Designing an antibody Fv against diphthamide biosynthesis protein 3

Target, diphthamide biosynthesis protein 3 (Boreoeutheria): MVVFHDEVEIEDFQYDEDSETYFHPCLCGDNFSITKEDLENGEDVATCPSCSLIIKVIYDKDQFMCGETVPPPSINKELVQR

Starting Fv, with heavy chain (HC) and light chain (LC) each numbered sequentially: VH: QVQLQESGPGLVKPSETLSLTCTVSGGSIISAAYWWGWIRQPPGKGLEWIGSISYSGTTLYNPSLKSRVTISVDTSKNQFSLKMNSMTAADTAVYYCARILMLEPGFFDGYPVRQVAYWGQGTLVTVSS VL: QSALTQPPSVSGAPGQRVAISCTGSSANIGAGNEVHWYQQLPRTAPKLLIYGNDKRKSGVPDRFSGSQSGTSASLVITGLQPEDEADYFCQSFDDSLDALVFGTGTKVTVL

Here is the predicted structure of the unmutated complex.
Amino acid sequence: MVVFHDEVEIEDFQYDEDSETYFHPCLCGDNFSITKEDLENGEDVATCPSCSLIIKVIYDKDQFMCGETVPPPSINKELVQR
Amino acid sequence: QVQLQESGPGLVKPSETLSLTCTVSGGSIISAAYWWGWIRQPPGKGLEWIGSISYSGTTLYNPSLKSRVTISVDTSKNQFSLKMNSMTAADTAVYYCARILMLEPGFFDGYPVRQVAYWGQGTLVTVSS
Amino acid sequence: QSALTQPPSVSGAPGQRVAISCTGSSANIGAGNEVHWYQQLPRTAPKLLIYGNDKRKSGVPDRFSGSQSGTSASLVITGLQPEDEADYFCQSFDDSLDALVFGTGTKVTVL
Repeated sequence: MVVFHDEVEIEDFQYDEDSETYFHPCLCGDNFSITKEDLENGEDVATCPSCSLIIKVIYDKDQFMCGETVPPPSINKELVQR
Repeated sequence: QVQLQESGPGLVKPSETLSLTCTVSGGSIISAAYWWGWIRQPPGKGLEWIGSISYSGTTLYNPSLKSRVTISVDTSKNQFSLKMNSMTAADTAVYYCARILMLEPGFFDGYPVRQVAYWGQGTLVTVSS
Repeated sequence: QSALTQPPSVSGAPGQRVAISCTGSSANIGAGNEVHWYQQLPRTAPKLLIYGNDKRKSGVPDRFSGSQSGTSASLVITGLQPEDEADYFCQSFDDSLDALVFGTGTKVTVL
């Protein structure tokens, strides 16, 4: 049985665009973290690198997976014309 | 699943003290990010923040209520509580306990977050002579 | 005395657009403190709807949108549905009071 310290909704994390990582404060002074890629892959555990605590991340998995679908590049022949 | 449950008397006599407890389940009251708060709503009226407390006992109070409000926390029971003295009919309201997100700008240039993340179901307290 | 002012009520027919203003001051919204919006259905606790001025909580339809400018904020509901009939409250933080402050509340009626 995995024992989580807390369950935290993704809206309660702070997002760093440069690292594409979500952070939430840990009691130890560091942060729990989970990457955008991890969330897109269905992961829901954020870990603190400085201690053994883990938290469960509550989010809409379909929202993240759908947000990764990028419209295909334009096939407009005008863009290709020389 | 984190849940907040208010408990306490539904009826208080004028001039007496209200005492409510909120039990936190599915998560820990000991948190670096969440404070624990009380919010009330008189019937048919708006929301009023009463105060909040961190797991370590640091408090913030609504200035208009501060003189008669005490909020406390018991981390061993995963509970926090409200005591409000000198109740009057104007204090008749639904009382909610709440989990309040209190984030400081981390490594961003941002603003502090002060947001009600989760609400209890509420308990009606009537002040009647 | 609320620090944030909302209209007492707004109404619209199904499919219409309604907007709810939230007027604050330089001590709260104008200080850069974010605005959050809560929906309160009859006989229930409020629920987070919009956070951080303009971000929708997971599961909230995209017909709900929020914005902030100056000392004010706005919640817009497009394509109004019967289930949107509720009370709506804005909330911010007031630096001078050192306090969470709620708006006066707006009842949305679907005609």

Every structure and binding effect described here is a computational prediction, not a measurement.

1. HC isoleucine 30 to leucine, with HC threonine 58 to serine. The modelled interface improves over the starting design, and this becomes the reference. Leu30 keeps the backbone hydrogen bond to target His5 but gives up isoleucine's packing against target Leu27. Neither residue at position 58 touches the target consistently, so the contacts leave the gain unexplained.

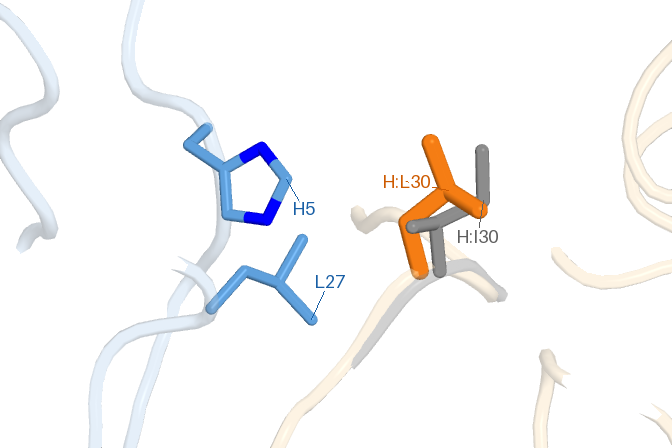
HC isoleucine 30 to leucine near target His5 and Leu27, with the old side chain gray, the new one orange and target residues blue. Throughout, dashed lines are the polar contacts of just the one model drawn; the text follows the consensus of the predictions, so the two can differ.

2. HC arginine 99 to asparagine. The design is predicted to bind far more weakly. Arg99 forms a salt bridge with target Asp6 and a hydrogen bond to the backbone of target Glu7; with asparagine, the complex cannot be modelled reliably. A short, neutral amide probably lacks the reach and charge this acidic stretch calls for.

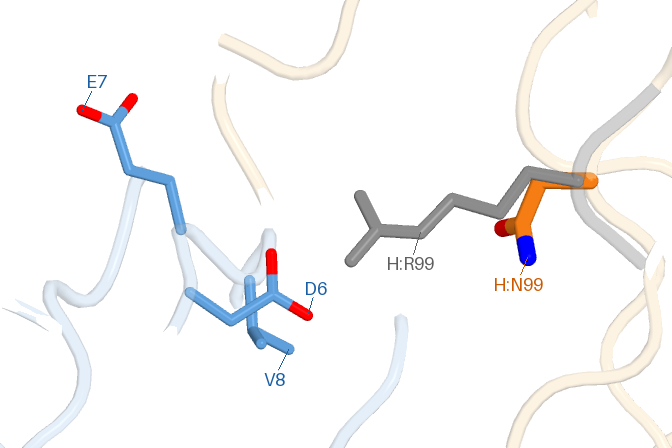
HC arginine 99 to asparagine, overlaid on the reference pose beside target Asp6, Glu7 and Val8.

3. HC alanine 33 to threonine, with HC leucine 103 to tryptophan. The modelled interface deteriorates sharply. Ala33 rests against target His24 and Pro25, whereas Thr33 hydrogen-bonds to target Asp6 and His24. Trp103 keeps leucine's partners, target Gln14 and Pro25. The binder shifts, separating HC Ala32 from target Pro25 and Cys26 and breaking the HC Leu30 bond to target His5. Extra bulk at either position may cost more than the new hydrogen bonds return.

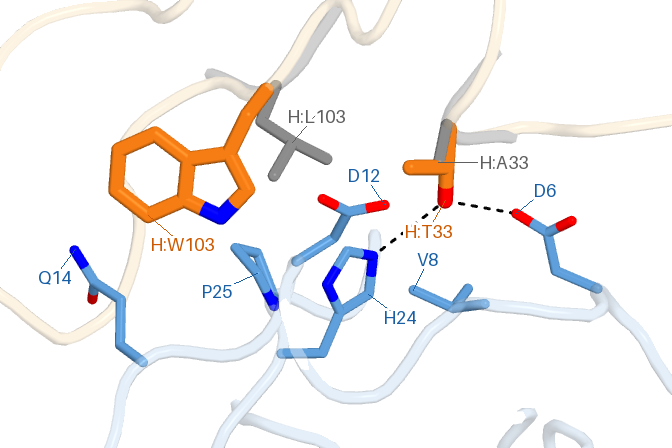
HC alanine 33 to threonine and leucine 103 to tryptophan near target Asp6, Gln14, His24 and Pro25, with the old binder overlaid on the new pose.

4. HC leucine 30 to phenylalanine, with HC tyrosine 34 to arginine. This pair is predicted to bind much worse, and no dependable pose emerges. In the reference, Leu30 bonds through its backbone, while Tyr34 lies against target Val8, Asp12 and His24 and hydrogen-bonds to Asp12. Losing that ring is a plausible cause, though the two changes are not separated.

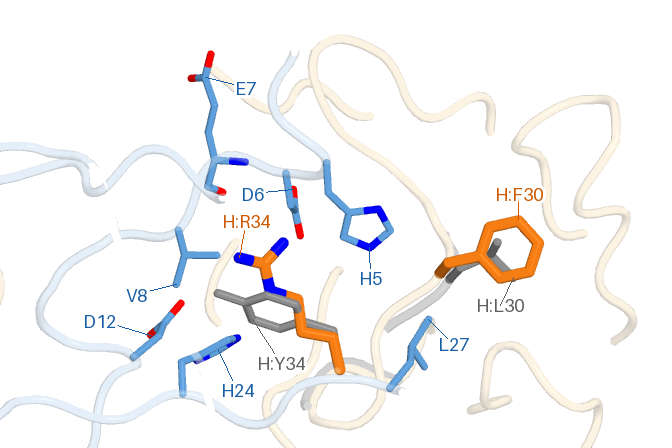
HC leucine 30 to phenylalanine and tyrosine 34 to arginine, overlaid on the reference pose near target His5, Val8, Asp12 and His24.

5. HC leucine 30 back to isoleucine. The modelled interface deteriorates. The backbone bond to target His5 stays and packing against target Leu27 returns, so the contacts again offer no explanation. Because HC Ser58 is retained, this comparison isolates a preference for leucine at position 30.

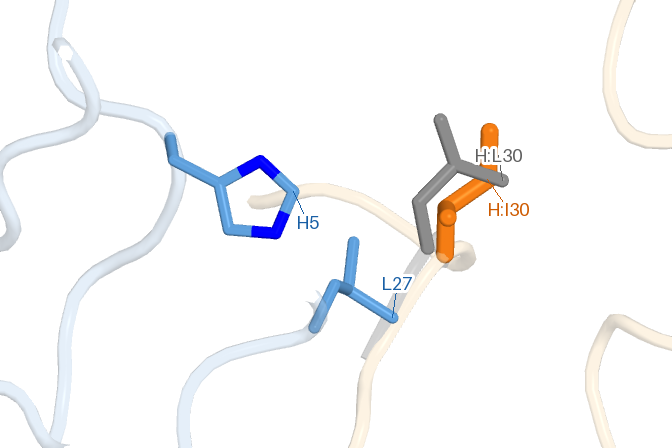
HC leucine 30 to isoleucine near target His5 and Leu27, with the old binder overlaid on the new pose.

6. LC lysine 57 to threonine. Much weaker binding is predicted. Lys57 forms salt bridges with target Glu9 and Glu11, while threonine only grazes Glu11. LC Ser58 also loses a hydrogen bond to that glutamate, and HC Phe108 leaves target Asp16. A long, positive side chain appears to suit these carboxylates better than a short, neutral one.

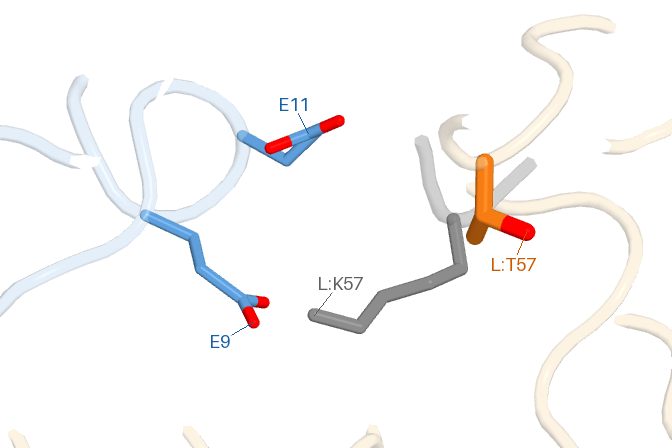
LC lysine 57 to threonine beside target Glu9 and Glu11.

7. HC alanine 33 to glutamate. The design is predicted to bind far worse and cannot be placed with confidence. Alanine's methyl group fits against target His24 and Pro25. Glutamate probably crowds this spot, and it brings negative charge toward an already acidic surface.

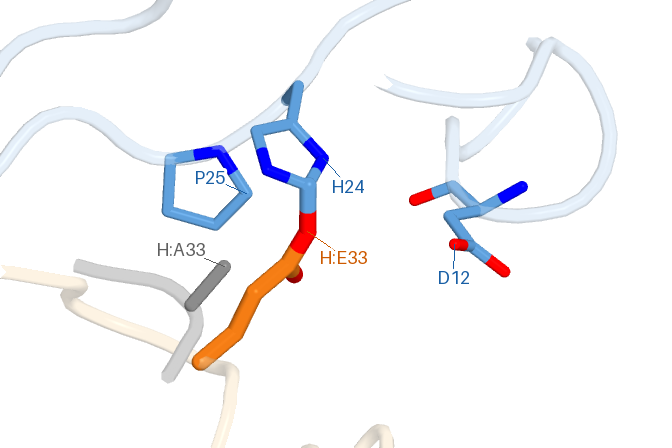
HC alanine 33 to glutamate near target Asp12, His24 and Pro25.

8. HC alanine 32 to methionine, with HC tyrosine 34 to isoleucine. The modelled interface deteriorates severely, leaving no trustworthy pose. Ala32 sits against target Pro25, Cys26 and Leu27, where methionine may not fit. Isoleucine lacks both tyrosine's ring and its hydroxyl for bonding to target Asp12. Either change could be responsible.

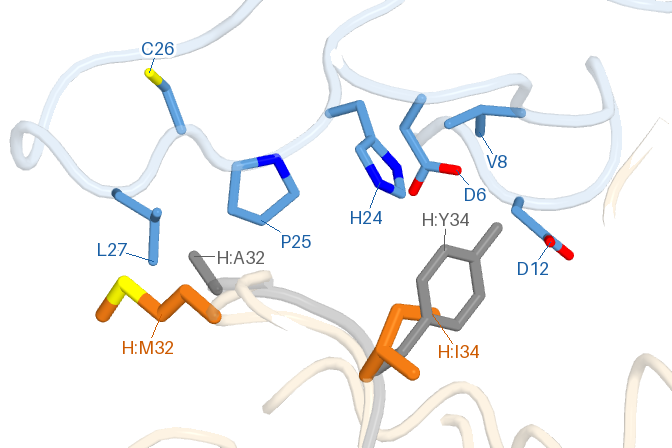
HC alanine 32 to methionine and tyrosine 34 to isoleucine, overlaid on the reference pose near target Asp12, Pro25, Cys26 and Leu27.

9. HC serine 31 to asparagine, with HC leucine 103 to tyrosine. The prediction is for far weaker binding. Ser31 only brushes target Leu27, while Asn31 hydrogen-bonds to target Asp6 and His24. Tyr103 keeps leucine's packing and adds a bond to the backbone of target Asp12. However, the pose moves: HC Arg99 trades target Asp6 for Asp12, HC Ala32 leaves target Cys26, and HC Tyr34 leaves target His24. As in design 3, new polar contacts seem not to repay the disturbed fit.

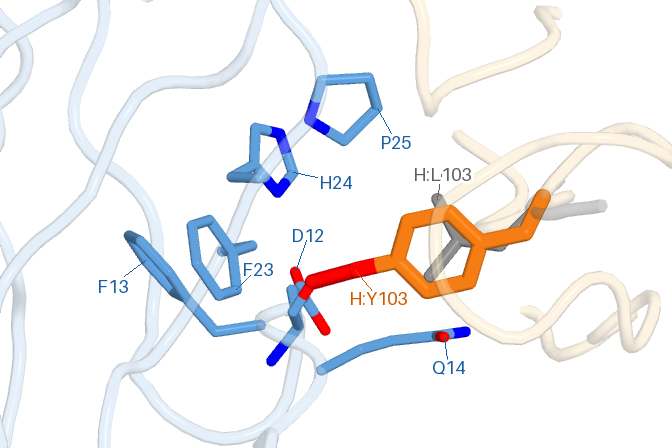
HC leucine 103 to tyrosine near target Asp12, Gln14 and Pro25.

10. HC serine 28 to asparagine, with LC aspartate 98 to glutamate. The design is predicted to bind more tightly and becomes the reference. Ser28 hardly reaches target His5 and Asp6. Asn28 packs against His5, hydrogen-bonds to its side chain and backbone, and bonds to Asp6 through its own backbone. The pose shifts, bringing HC Phe107 against target Phe23. LC position 98 makes no lasting contact either way, so Asn28 is the likelier contributor, although it is not tested alone.

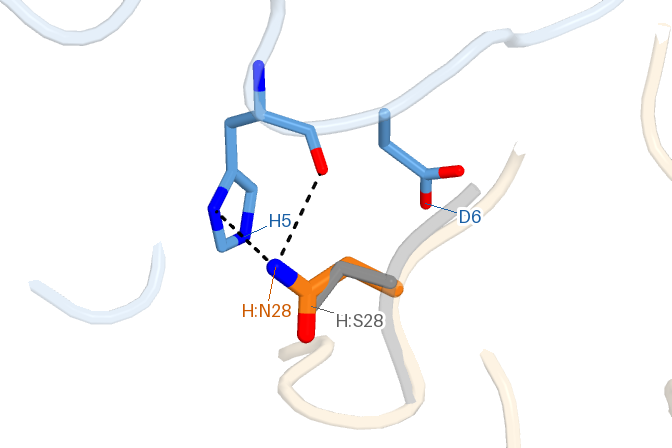
HC serine 28 to asparagine beside target His5 and Asp6, with the old binder overlaid on the new pose.

11. HC tyrosine 55 to glutamine. This design is predicted to bind worse. Both residues lie against target Leu27, and HC Arg99 even gains a salt bridge with target Asp12. An aromatic ring presumably covers the hydrophobic leucine better than a flexible, polar side chain does.

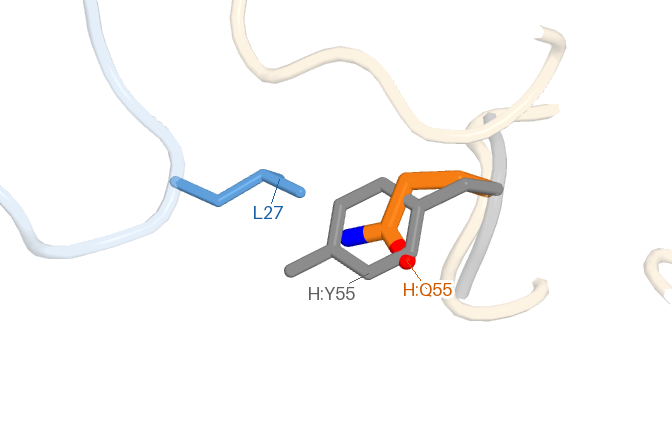
HC tyrosine 55 to glutamine beside target Leu27.

12. HC leucine 101 to proline. The modelled interface deteriorates greatly, and the binder's placement becomes uncertain. Leu101 rests against target Asp12. Proline shortens the reach, removes a backbone NH and restricts the backbone, which may distort the third HC binding loop.

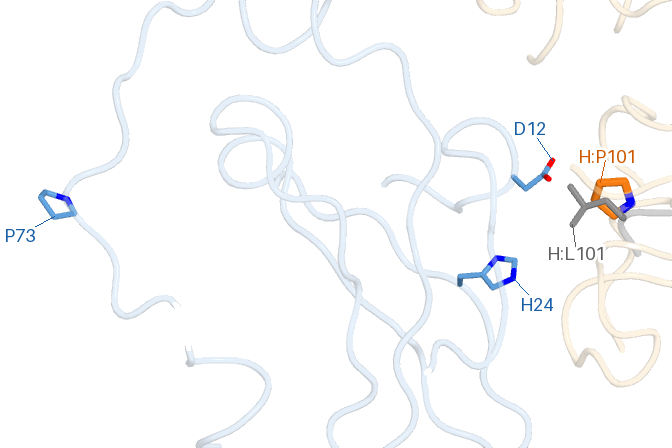
HC leucine 101 to proline near target Asp12, His24 and Pro73.

13. HC leucine 101 to valine, with LC tyrosine 51 to aspartate. Much worse binding is predicted. Val101 still touches target Asp12, but Asp51 loses the framework tyrosine's packing against target Glu11. The binder moves, pulling HC Ala33 and Tyr34 off target His24 and HC Leu103 off target Gln14. Repulsion between the new aspartate and target Glu11 is plausible, though valine may contribute.

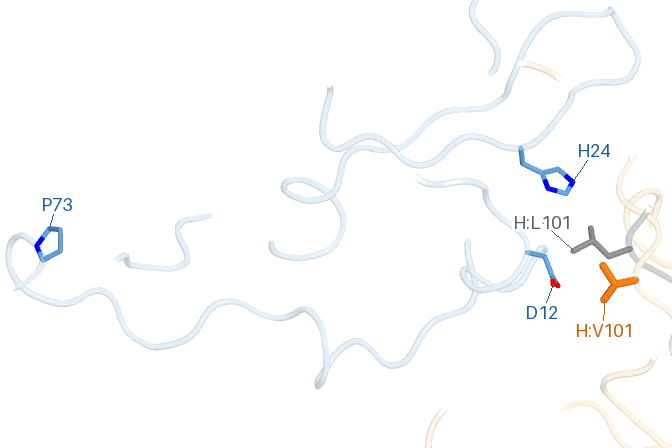
HC leucine 101 to valine near target Asp12, His24 and Pro73.

14. HC glutamine 115 to arginine. The modelled interface improves, and the change is carried into the reference. Glutamine scarcely contacts target Asp12; arginine forms a salt bridge with it and hydrogen-bonds to the backbone of target Glu11. LC Ser58 gains a bond to the backbone of target Asp60, while HC Phe108 leaves target Gln14. Greater length and positive charge likely let this loop position engage the acidic patch.

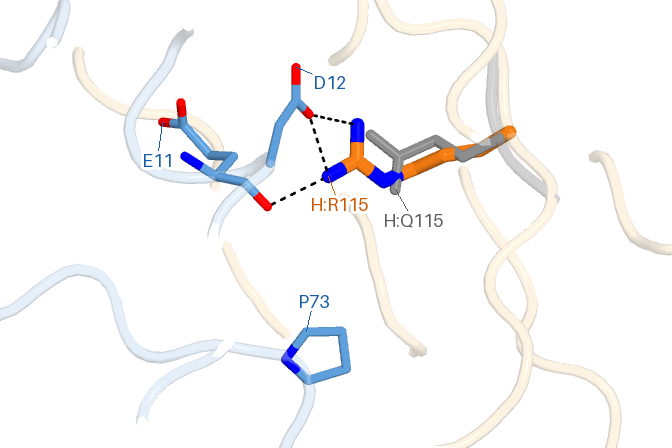
HC glutamine 115 to arginine near target Glu11, Asp12 and Pro73.

15. LC tyrosine 51 to isoleucine, with LC arginine 56 to valine. Predicted binding is about the same, so the reference stays. Ile51 preserves the packing against target Glu11, and position 56 has no stable contact before or after. In a shifted pose, LC Ser58 swaps its bond to target Asp60 for one to Glu11, and LC Lys57 stops packing against that glutamate. Alongside design 13, this suggests that position 51 needs a packing surface but not necessarily a ring.

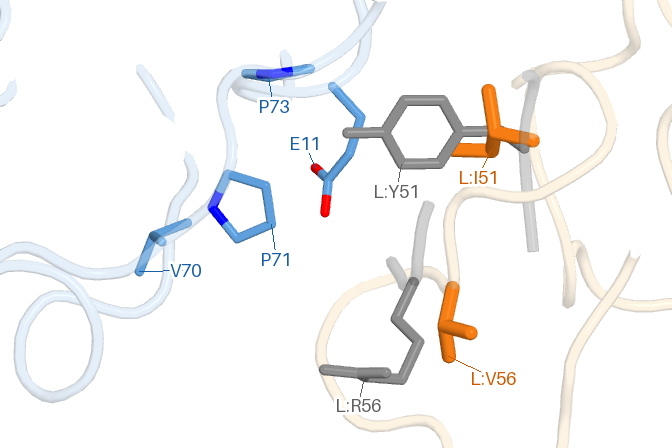
LC tyrosine 51 to isoleucine and arginine 56 to valine near target Glu11, Val70, Pro71 and Pro73.

16. LC glutamate 34 to glutamine, with LC serine 58 to proline. The modelled interface fares about equally well, and neither change is kept. Position 34 has no persistent contact in either form. Pro58 packs against target Glu11 in place of serine's hydrogen bonds to target Glu11 and Asp60. LC Lys57 loses its salt bridge with target Glu9 and its packing on Glu11. The contacts do not explain why these losses are tolerated.

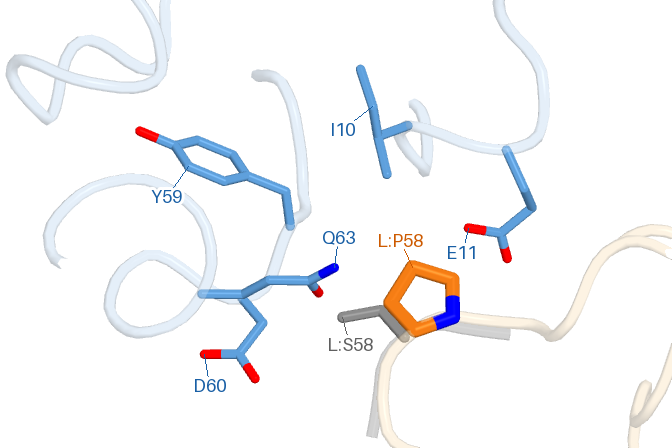
LC serine 58 to proline near target Glu11, Tyr59 and Asp60.

Design 14 is the best overall and is predicted to bind far better than the start, with a confidently modelled interface. It carries HC Asn28, Leu30, Ser58 and Arg115, together with LC Glu98.

Final sequence: VH: QVQLQESGPGLVKPSETLSLTCTVSGGNILSAAYWWGWIRQPPGKGLEWIGSISYSGSTLYNPSLKSRVTISVDTSKNQFSLKMNSMTAADTAVYYCARILMLEPGFFDGYPVRRVAYWGQGTLVTVSS VL: QSALTQPPSVSGAPGQRVAISCTGSSANIGAGNEVHWYQQLPRTAPKLLIYGNDKRKSGVPDRFSGSQSGTSASLVITGLQPEDEADYFCQSFDDSLEALVFGTGTKVTVL

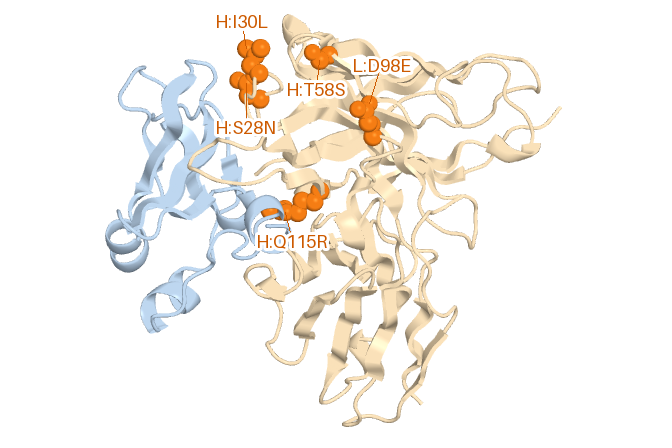
The whole final complex, with the target pale blue, the binder pale orange and side chains that differ from the start as orange spheres.

The predictions favor long, positive side chains facing the target's acidic stretch: HC Arg99 at Asp6, HC Arg115 at Asp12, and LC Lys57 near Glu9 and Glu11, although its salt bridge is not always required. Beside target His5, they favor HC Leu30 over isoleucine, and probably the hydrogen-bonding amide of HC Asn28.

Along target His24 to Leu27, they favor small residues at HC 32 and 33 and an aromatic ring at HC 55. HC Tyr34, Leu101 and Leu103 supply packing around target Val8, Asp12 and Gln14, and LC 51 accepts tyrosine or isoleucine against target Glu11. The evidence for HC 28, 32, 34 and 103 and LC 51 comes only from paired changes.

The predictions disfavor acidic residues at HC 33 and probably LC 51, proline at HC 101, and short, neutral replacements for HC Arg99 or LC Lys57. They also disfavor larger side chains that gain hydrogen bonds while pulling the first HC binding loop away from target His24 to Cys26.